# Design review: a minibinder against a streptococcal DUF4178 protein

The target is a DUF4178 domain-containing protein from Streptococcus, and the sequence used here may be just one domain of it.

Target sequence: MYKLQSIEEYGTTRVLILENVDTGRQERCFDDSLLLDFNNFEFMKVGNSYQCKILLVGKVDSAGELFTYLGKERVGSKKLLKLAGSDQSLYYLDEGGVWYTLQENQSLMVSYSRKDLIQVEETIHPSLR

Starting binder, 69 residues: QDYSPVIDGLFDAIERLYDALVTGQPLTARARRRSRRSGRARRRERRRTAELLVAAIEELIRVLERAAQ

Structure prediction before any mutation:
Amino acid sequence: MYKLQSIEEYGTTRVLILENVDTGRQERCFDDSLLLDFNNFEFMKVGNSYQCKILLVGKVDSAGELFTYLGKERVGSKKLLKLAGSDQSLYYLDEGGVWYTLQENQSLMVSYSRKDLIQVEETIHPSLR
Amino acid sequence: QDYSPVIDGLFDAIERLYDALVTGQPLTARARRRSRRSGRARRRERRRTAELLVAAIEELIRVLERAAQ
């Protein structure tokens, strides 16, 4: 559950500032859904809370940040790796480039450059449908 | 202000839109379904993809100008 604290708008793309209501962690998520399709995340309002799924745009990398692998989950048309941060915040990662079998609850190092919003409530990002 | 997520994300969107133009395969499943209805529909979806690409490039330029201030 995330509270939308503010929106940094850049036209049809934006960065959403979300607060994880359970951990207090602030997340800066990129959102290009308004550019791509009319069925997008424009319905979100500052001050409201939503169920959100956040993608780490990156890869498994020994120099990265530590996560716990929780298993795979399908989001729209893609099967993603579900990860927990040290504070139990949840994230997703594309499984591309992972050629070996991961064990549930295994440690996983991930280096990422960006966070993308991929689902809000029942609405899935256009690029994943 | 940290512009790197927007700049990085816009490059990714531009790359996807350019790839959709080159391949003739629109980005979303709905756009792909529309494009298969006729040659006219296919040309419309190609034009729409080009318009989105131009919009994304223009937005990237505006973001870069703001970051340079």
């Amino acid at each position: 559950m995330y509270k939308l604290q503010s929106i940094e708008e850049y036209g049809t793309t934006r960065v959403l500032i979300l607060e994880n209501v359970d951990t207090g962690r602030q997340e800066r998520c990129f959102d290009d859904s308004l550019l791509l399709d009319f069925n997008n995340f424009e319905f979100m309002k500052v001050g409201n809370s939503y169920q959100c799924k956040i993608l780490l745009v990156g890869k498994v990398d020994s120099a990265g940040e530590l996560f716990t692998y929780l298993g795979k989950e399908r989001v729209g048309s893609k099967k993603l790796l579900k990860l927990a941060g040290s504070d139990q915040s949840l994230y997703y990662l594309d499984e591309g480039g992972v050629w070996y079998t991961l064990q549930e609850n295994q440690s996983l190092m991930v280096s990422y450059s960006r966070k993308d919003l991929i689902q809000v409530e029942e609405t899935i990002h256009p690029s994943l449908r | 202000q940290d512009y790197s997520p927007v700049i990085d994300g816009l490059f990714d969107a531009i790359e996807r839109l350019y790839d959709a133009l080159v391949t003739g395969q629109p980005l979303t499943a709905r756009a792909r379904r529309r494009s298969r209805r006729s040659g006219r529909a296919r040309r419309r979806e190609r034009r729409r993809t080009a318009e989105l690409l131009v919009a994304a490039i223009e937005e990237l330029i505006r973001v870069l100008e703001r970051a340079a201030q």

The site on the target includes a strand surface bearing Tyr10, Val15, Arg28, Phe30 and Arg114, with a turn at Gly11 and Thr12. It extends to the helical residues Leu35 and Leu36 and to the C-terminal stretch from Pro126 to Arg129.

All structures and outcomes here are computed, and none is measured in the lab. Each round mutates the template, meaning the best binder so far, and is compared with it. Residues belong to the binder unless marked as the target's.

## 1. Val6→Leu

Predicted affinity is much lower with Val6→Leu. In the template, this helix 1 valine rests against target Tyr10 and Phe30. The model cannot place the variant reliably, so a poorer fit for the longer side chain is only an inference.

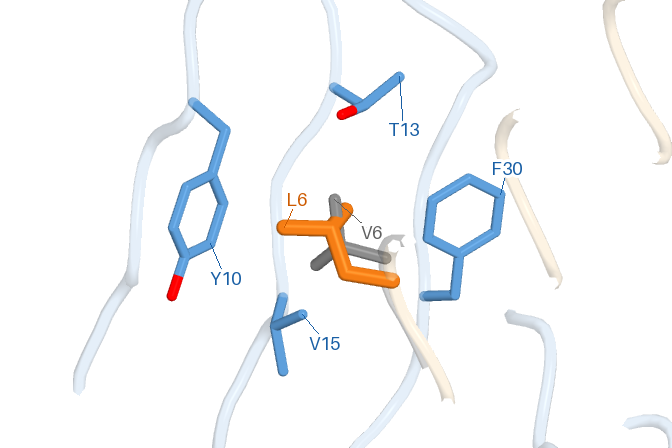
Val6→Leu, with the old side chain in gray, the new one in orange, and target Tyr10, Thr13, Val15 and Phe30 in blue. In every panel, a dashed line is a polar contact in that particular model; the discussion ignores those that don't recur across predictions.

## 2. Gln1→His, Gly9→Ile, Arg66→Val

Together, Gln1→His, Gly9→Ile and Arg66→Val underperform badly in silico. The original Gln1 hydrogen-bonds to target Glu8 and Tyr10, Gly9 in helix 1 grazes target Phe30 and Arg114, and Arg66 in helix 3 lies against target Tyr10. No dependable complex emerges, so the responsible mutation cannot be identified.

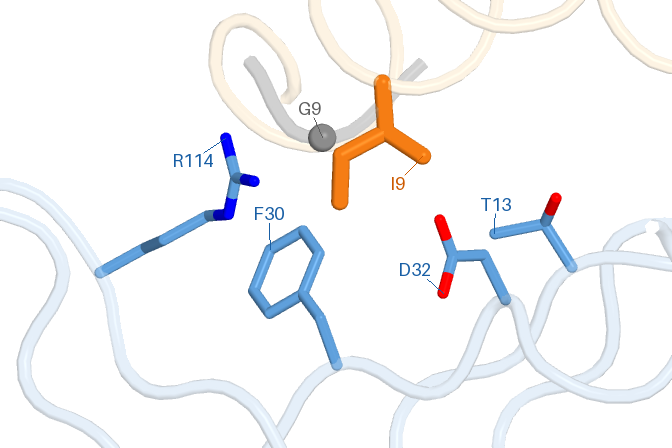
Gly9→Ile beside target Thr13, Phe30, Asp32 and Arg114.

## 3. Gln1→Met, Leu17→Phe

With Gln1→Met and Leu17→Phe, the design is far less likely to bind, by the model. Methionine trades the N-terminal hydrogen bonds for nonpolar contact with target Tyr10, while Phe17 in helix 1 newly reaches target Leu35. Other contacts appear, including a salt bridge from Arg48 to target Asp37. The lost hydrogen bonds may outweigh these gains, but the two mutations are not tested apart.

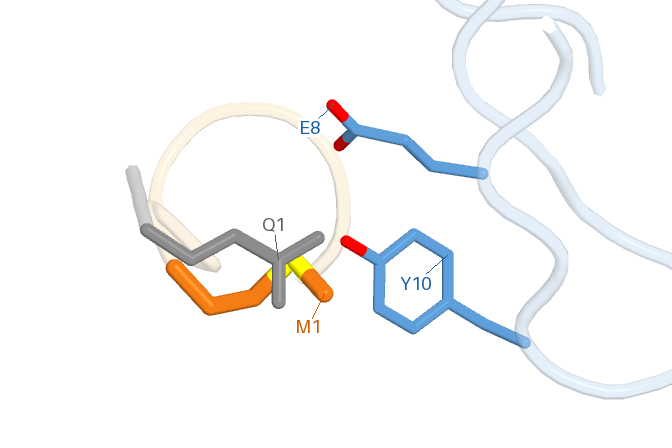
Gln1→Met with target Glu8 and Tyr10.

## 4. Pro5→Tyr, Asp8→Arg, Glu59→Thr

The combination of Pro5→Tyr, Asp8→Arg and Glu59→Thr is predicted to be very harmful. In the template, Pro5 skims target Phe30 and Arg114, Asp8 forms a salt bridge with that arginine, and Glu59 hydrogen-bonds to target Thr12 and Thr13. The variant's placement is uncertain, though repulsion between Arg8 and target Arg114 is a plausible contributor.

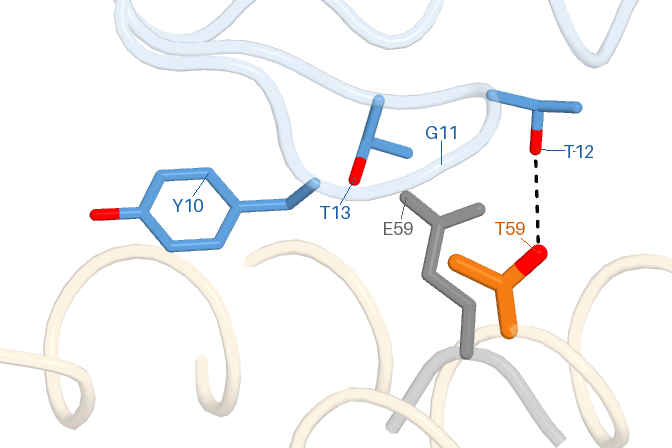
Glu59→Thr at the target segment from Tyr10 to Thr13.

## 5. Leu17→Asp, Arg30→Asp

Leu17→Asp and Arg30→Asp lower predicted affinity. Position 17 has no stable target contact before or after. In helix 2, Arg30 leans on target Phe38, whereas Asp30 pairs with target Arg129 but also sits near target Asp37. That meeting of negative charges, along with the lost packing, may cost more than the salt bridge returns.

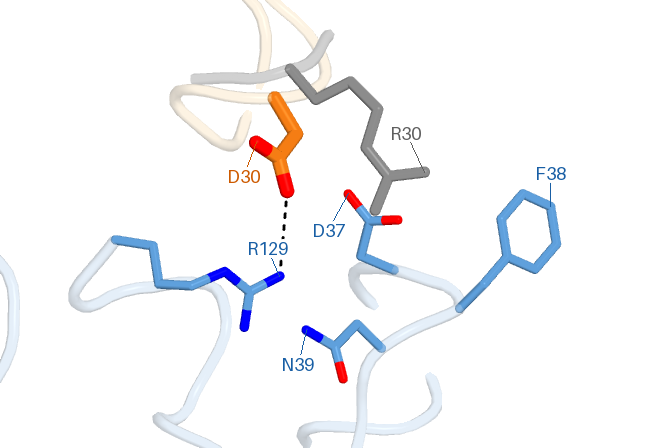
Arg30→Asp among target Asp37, Phe38 and Arg129.

## 6. Glu59→Gly, Arg62→Glu, Val63→Ile

Predicted affinity falls sharply with Glu59→Gly, Arg62→Glu and Val63→Ile, all in helix 3. Glycine gives up the glutamate's contacts along target Tyr10 to Thr13. Glu62 gains a hydrogen bond to the backbone of target Gly11, and Ile63 stays against target Tyr10. Uncovering the turn and putting a flexible glycine in a helix could both contribute.

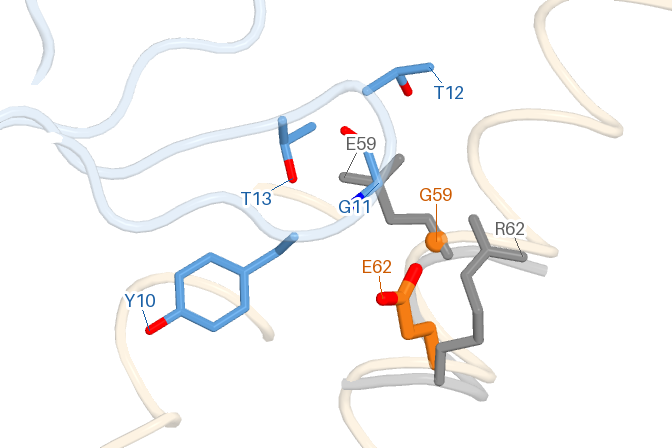
Glu59→Gly and Arg62→Glu beside target Tyr10, Gly11, Thr12 and Thr13.

## 7. Leu52→Lys

Leu52→Lys outperforms the starting design in silico and replaces it as the template. The helix 3 leucine only brushes target Leu35, while lysine lies along target Leu36 and hydrogen-bonds to its backbone. Lysine probably suits this spot because its hydrocarbon stem can cover a nonpolar side chain while its amine reaches a carbonyl.

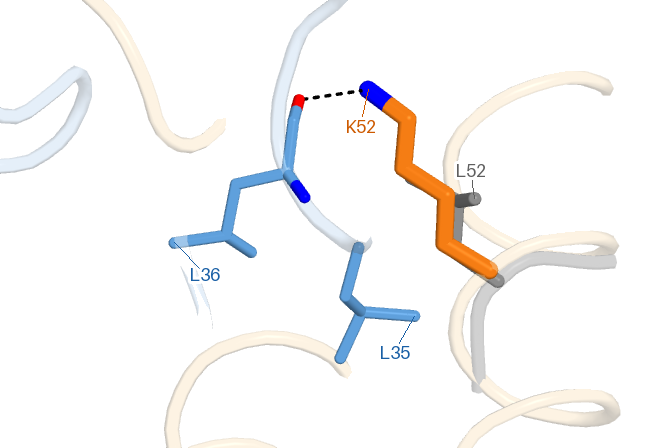
Leu52→Lys with target Leu35 and Leu36.

## 8. Tyr3→Ser

Tyr3→Ser is predicted to be harmful. The tyrosine, in the N-terminal loop, sits against target Tyr10, and serine makes no lasting contact. Gln1 and Arg66 also lose their hold on that ring, suggesting that Tyr3 helps organize the residues around it.

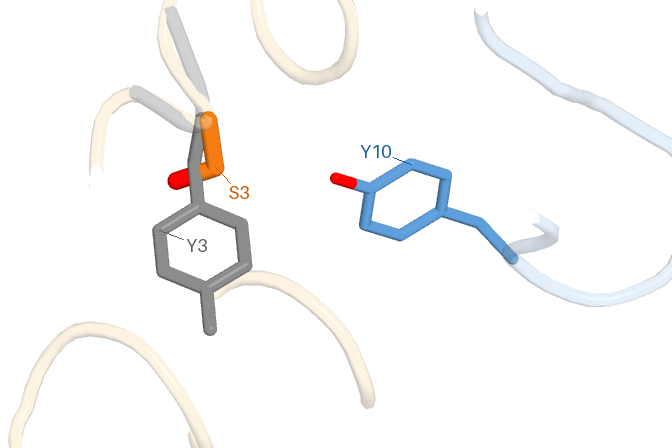
Tyr3→Ser next to target Tyr10.

## 9. Val6→Met, Asp12→Ile

By the model, Val6→Met with Asp12→Ile is much less likely to bind. These helix 1 mutations replace the valine touching target Tyr10 and Phe30 and remove an acid paired with target Arg114. Either could matter, and there is no trustworthy pose to distinguish them.

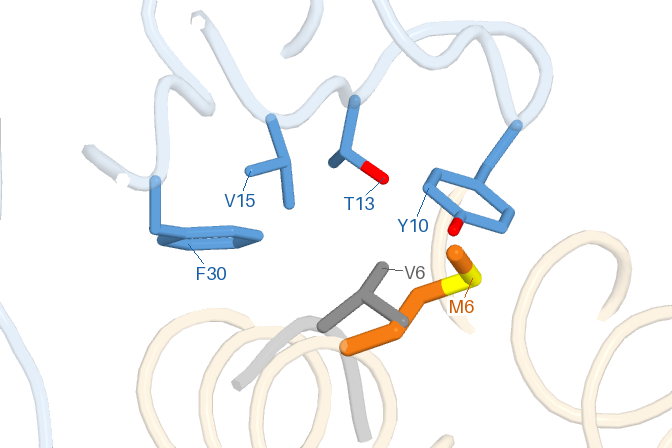
Val6→Met, overlaid on the template's pose, with target Tyr10, Thr13, Val15 and Phe30.

## 10. Tyr3→Met

Tyr3→Met underperforms the template in silico. Methionine still touches target Tyr10, but Gln1 loses its hydrogen bond to that residue and Val6 loses contact with target Phe30. A flexible chain may support this region less well than a flat ring.

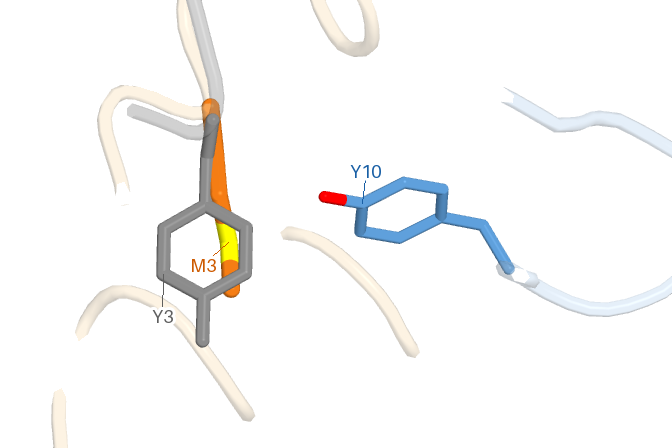
Tyr3→Met next to target Tyr10.

## 11. Asp2→Asn, Pro5→Glu, Pro26→Ser

Asp2→Asn, Pro5→Glu and Pro26→Ser give a much lower predicted affinity. In the template, the Asp2 backbone hydrogen-bonds to target Arg28, Pro5 lies at the fringe of the interface, and the loop residue Pro26 has no persistent partner. The variant cannot be positioned with confidence, leaving the drop unexplained.

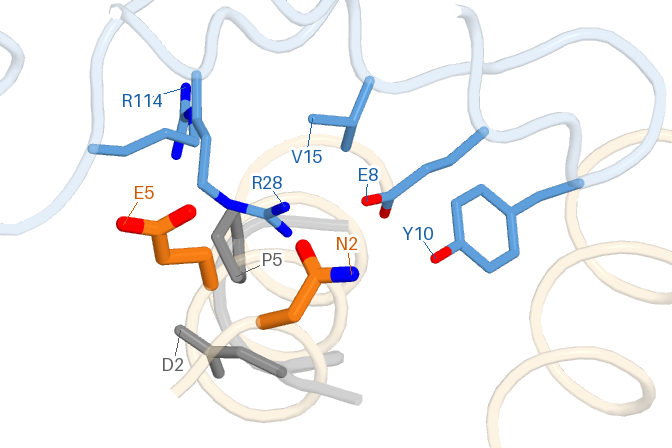
Pro5→Glu and Asp2→Asn, overlaid on the template's pose, near target Glu8, Tyr10, Arg28 and Arg114.

## 12. Tyr3→Leu, Pro5→Trp, Thr28→Tyr

The set Tyr3→Leu, Pro5→Trp and Thr28→Tyr is predicted to be strongly harmful. Leu3 remains on target Tyr10, and Trp5 spreads across target Val15, Arg28, Cys29, Phe30 and Arg114. The loop residue Tyr28 keeps contact with target Pro126 and adds a hydrogen bond to target Asp37. However, Gln1 and Val6 lose the same contacts as in round 10, so the added bulk may fail to offset a disturbed N-terminal region.

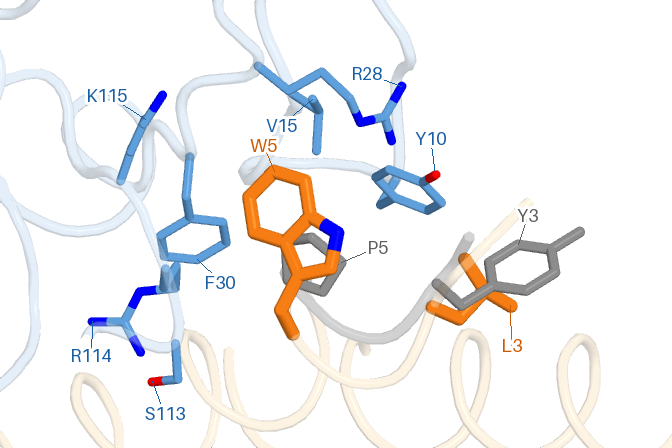
Pro5→Trp and Tyr3→Leu with target Tyr10, Val15, Arg28, Phe30 and Arg114.

## 13. Val63→Ile

Val63→Ile makes the design less likely to bind, by the model. Both side chains meet target Tyr10 from helix 3, so the contacts do not explain the difference. The extra carbon may fit less comfortably beside the ring.

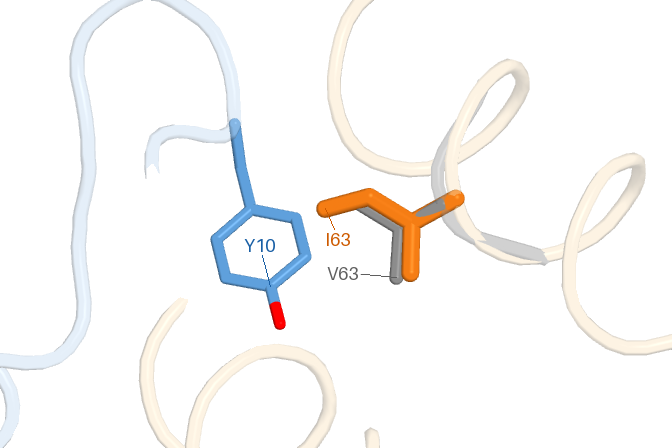
Val63→Ile beside target Tyr10.

## 14. Ala13→Ile, Ala29→Pro

Predicted affinity is higher with Ala13→Ile and Ala29→Pro, and both join Lys52 in the template. In helix 1, Ile13 reaches target Leu35 and Leu36, where alanine makes only glancing contact.

At the start of helix 2, Pro29 nestles against target Leu128 and Arg129. The backbone hydrogen bond with target Arg129 passes from position 29 to Arg30, and Arg33 also bonds to that residue's backbone. Better nonpolar coverage and a stiffer helix start are both plausible causes, but neither is isolated.

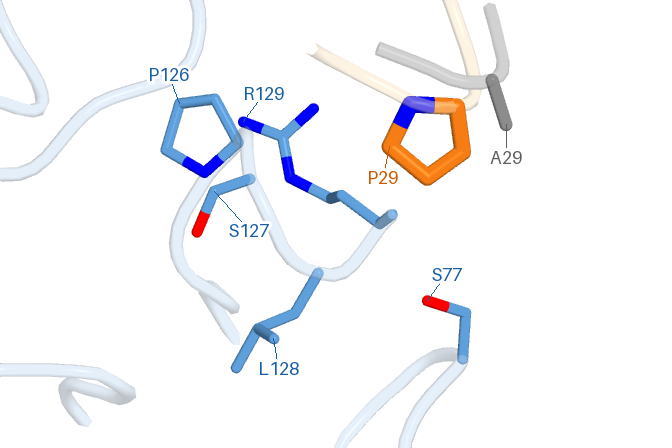
Ala29→Pro at the target segment from Pro126 to Arg129.

## 15. Tyr3→Arg, Val6→Leu, Leu17→Ala

The variant carrying Tyr3→Arg, Val6→Leu and Leu17→Ala underperforms in silico. Arg3 leaves target Tyr10, and Ala17 loses a marginal contact with target Leu35. Leu6 does find room against target Tyr10, Val15 and Phe30. Hydrogen bonds from Gln1 to target Glu8 and from Asp2 to target Arg28 disappear, which suggests a loosened N-terminus.

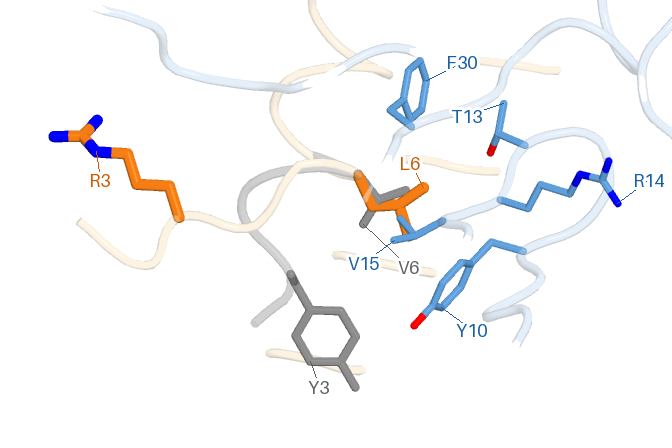
Val6→Leu and Tyr3→Arg with target Tyr10, Thr13, Val15 and Phe30.

## 16. Asp8→Glu

Asp8→Glu is predicted to be harmless but brings no clear gain, so the template keeps aspartate. Either acid hydrogen-bonds to target Ser113 and forms a salt bridge with target Arg114. This helix 1 position appears to tolerate extra length when the carboxylate is preserved.

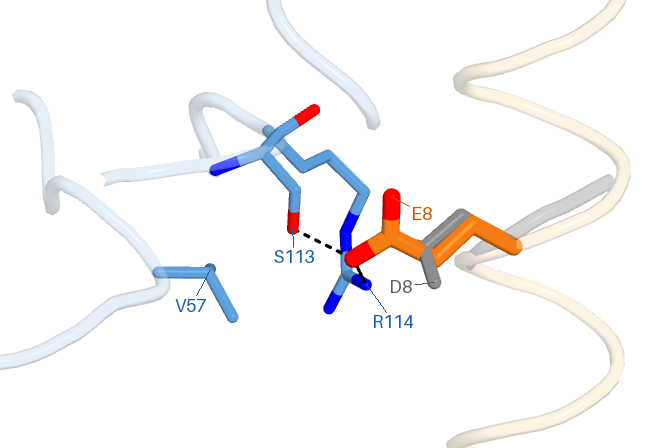
Asp8→Glu with target Ser113 and Arg114.

## 17. Tyr3→Leu, Pro29→Ile

Pairing Tyr3→Leu with Pro29→Ile leaves predicted affinity far lower. Leu3 still meets target Tyr10, but Ile29 hardly reaches target Arg129, and Arg30 loses its backbone hydrogen bond there. Ile13 also shifts from target Leu36 toward target Phe30 and Asp32. The binder may be seated differently, through either mutation or both.

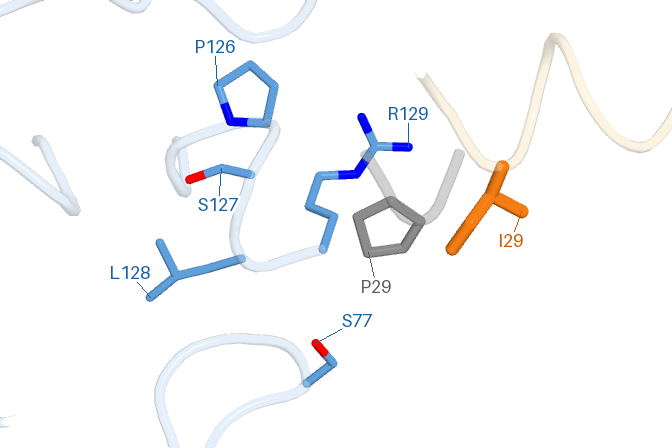
Pro29→Ile at the target segment from Pro126 to Arg129.

## 18. Gly9→Asp, Lys52→Met

Gly9→Asp and Lys52→Met underperform by a wide margin in silico. Asp9 touches target Phe30 and pairs with target Arg114, while Asp8 loses its own salt bridge there and its hydrogen bond to target Ser113. Met52 stays against target Leu35 and Leu36 but cannot supply lysine's hydrogen bond. Competition between the acids and loss of the amine may both count.

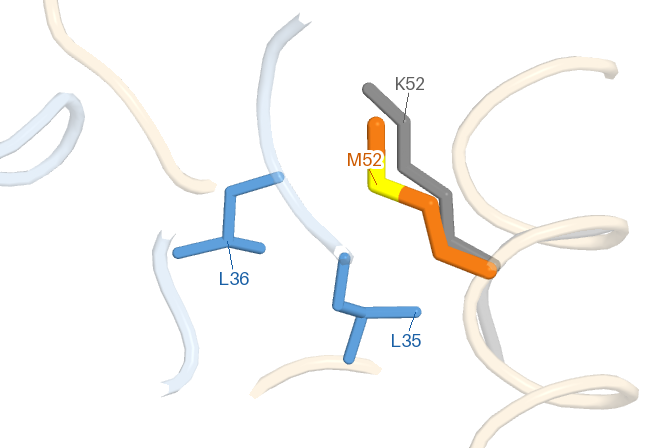
Lys52→Met with target Leu35 and Leu36.

## 19. Pro5→Asp, Leu27→Val, Glu59→Phe

With Pro5→Asp, Leu27→Val and Glu59→Phe, the design is more likely to bind, by the model, and all three are kept. Asp5 forms a salt bridge with target Arg28, which no longer bonds to the Asp2 backbone. The shorter Val27 largely withdraws from target Leu36. Phe59 covers target Tyr10, Gly11 and Thr12 without the glutamate's hydrogen bonds, so those appear dispensable in this combination. The gain cannot be assigned to any one mutation.

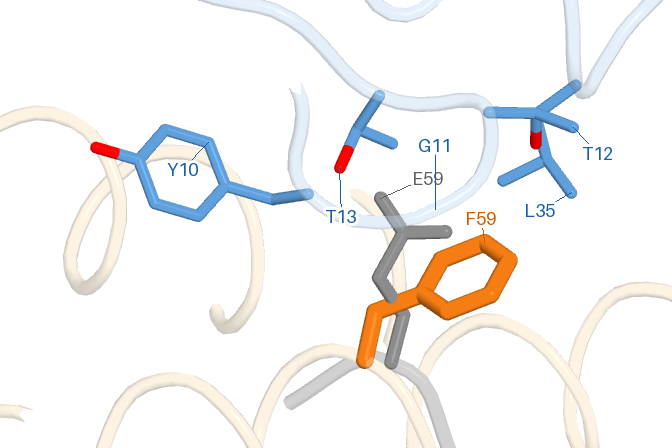
Glu59→Phe with target Tyr10, Gly11, Thr12, Thr13 and Leu35.

## The resulting design

The best design comes from round 19, and its predicted affinity is far higher than that of the starting binder. It carries Pro5→Asp, Ala13→Ile, Leu27→Val, Ala29→Pro, Leu52→Lys and Glu59→Phe, and its interface is modelled with confidence.

Final sequence: QDYSDVIDGLFDIIERLYDALVTGQPVTPRARRRSRRSGRARRRERRRTAEKLVAAIEFLIRVLERAAQ

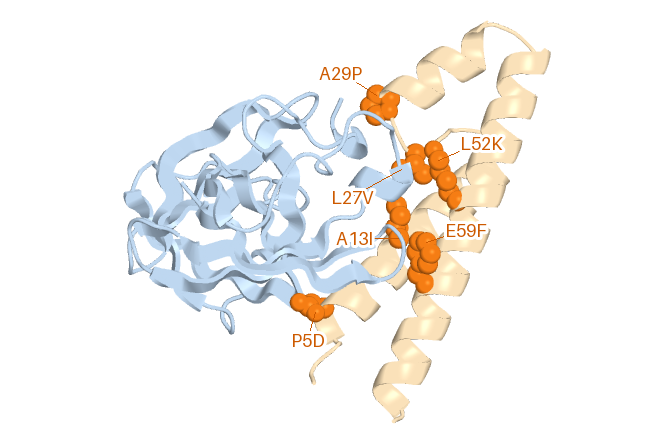
The whole final complex, with the target in pale blue, the binder in pale orange and side chains that differ from the start as orange spheres.

## What this target wants from a binder

The predictions favor a close-fitting cluster around target Tyr10, formed by binder Tyr3, Val6, Phe59, Val63 and Arg66. Single mutations support tyrosine over serine or methionine at position 3, and compact valines at 6 and 63. Position 59 appears to need a side chain large enough to cover the target's turn, though it is only varied in combinations.

The arginines on the target's strands are matched by acids on helix 1. Binder Asp5 faces target Arg28, while binder Asp8 and Asp12 face target Arg114, with glutamate serving about equally at 8.

At target Leu35 and Leu36, the best-supported choice is binder Lys52, which combines packing with a hydrogen bond to the backbone. Nonpolar Ile13 and rigid Pro29 are favored as a pair, the first at this leucine patch and the second at the target's C-terminus.

The predictions argue against enlarging binder Val6 or Val63 and against replacing Tyr3. With less certainty, because the evidence comes from combined mutations, they also disfavor removing the acids at 8 and 12, giving Gly9 a side chain, or placing an acid at 30 near target Asp37. Added contact is a poor guide by itself, since several variants that reach new target residues have lower predicted affinity.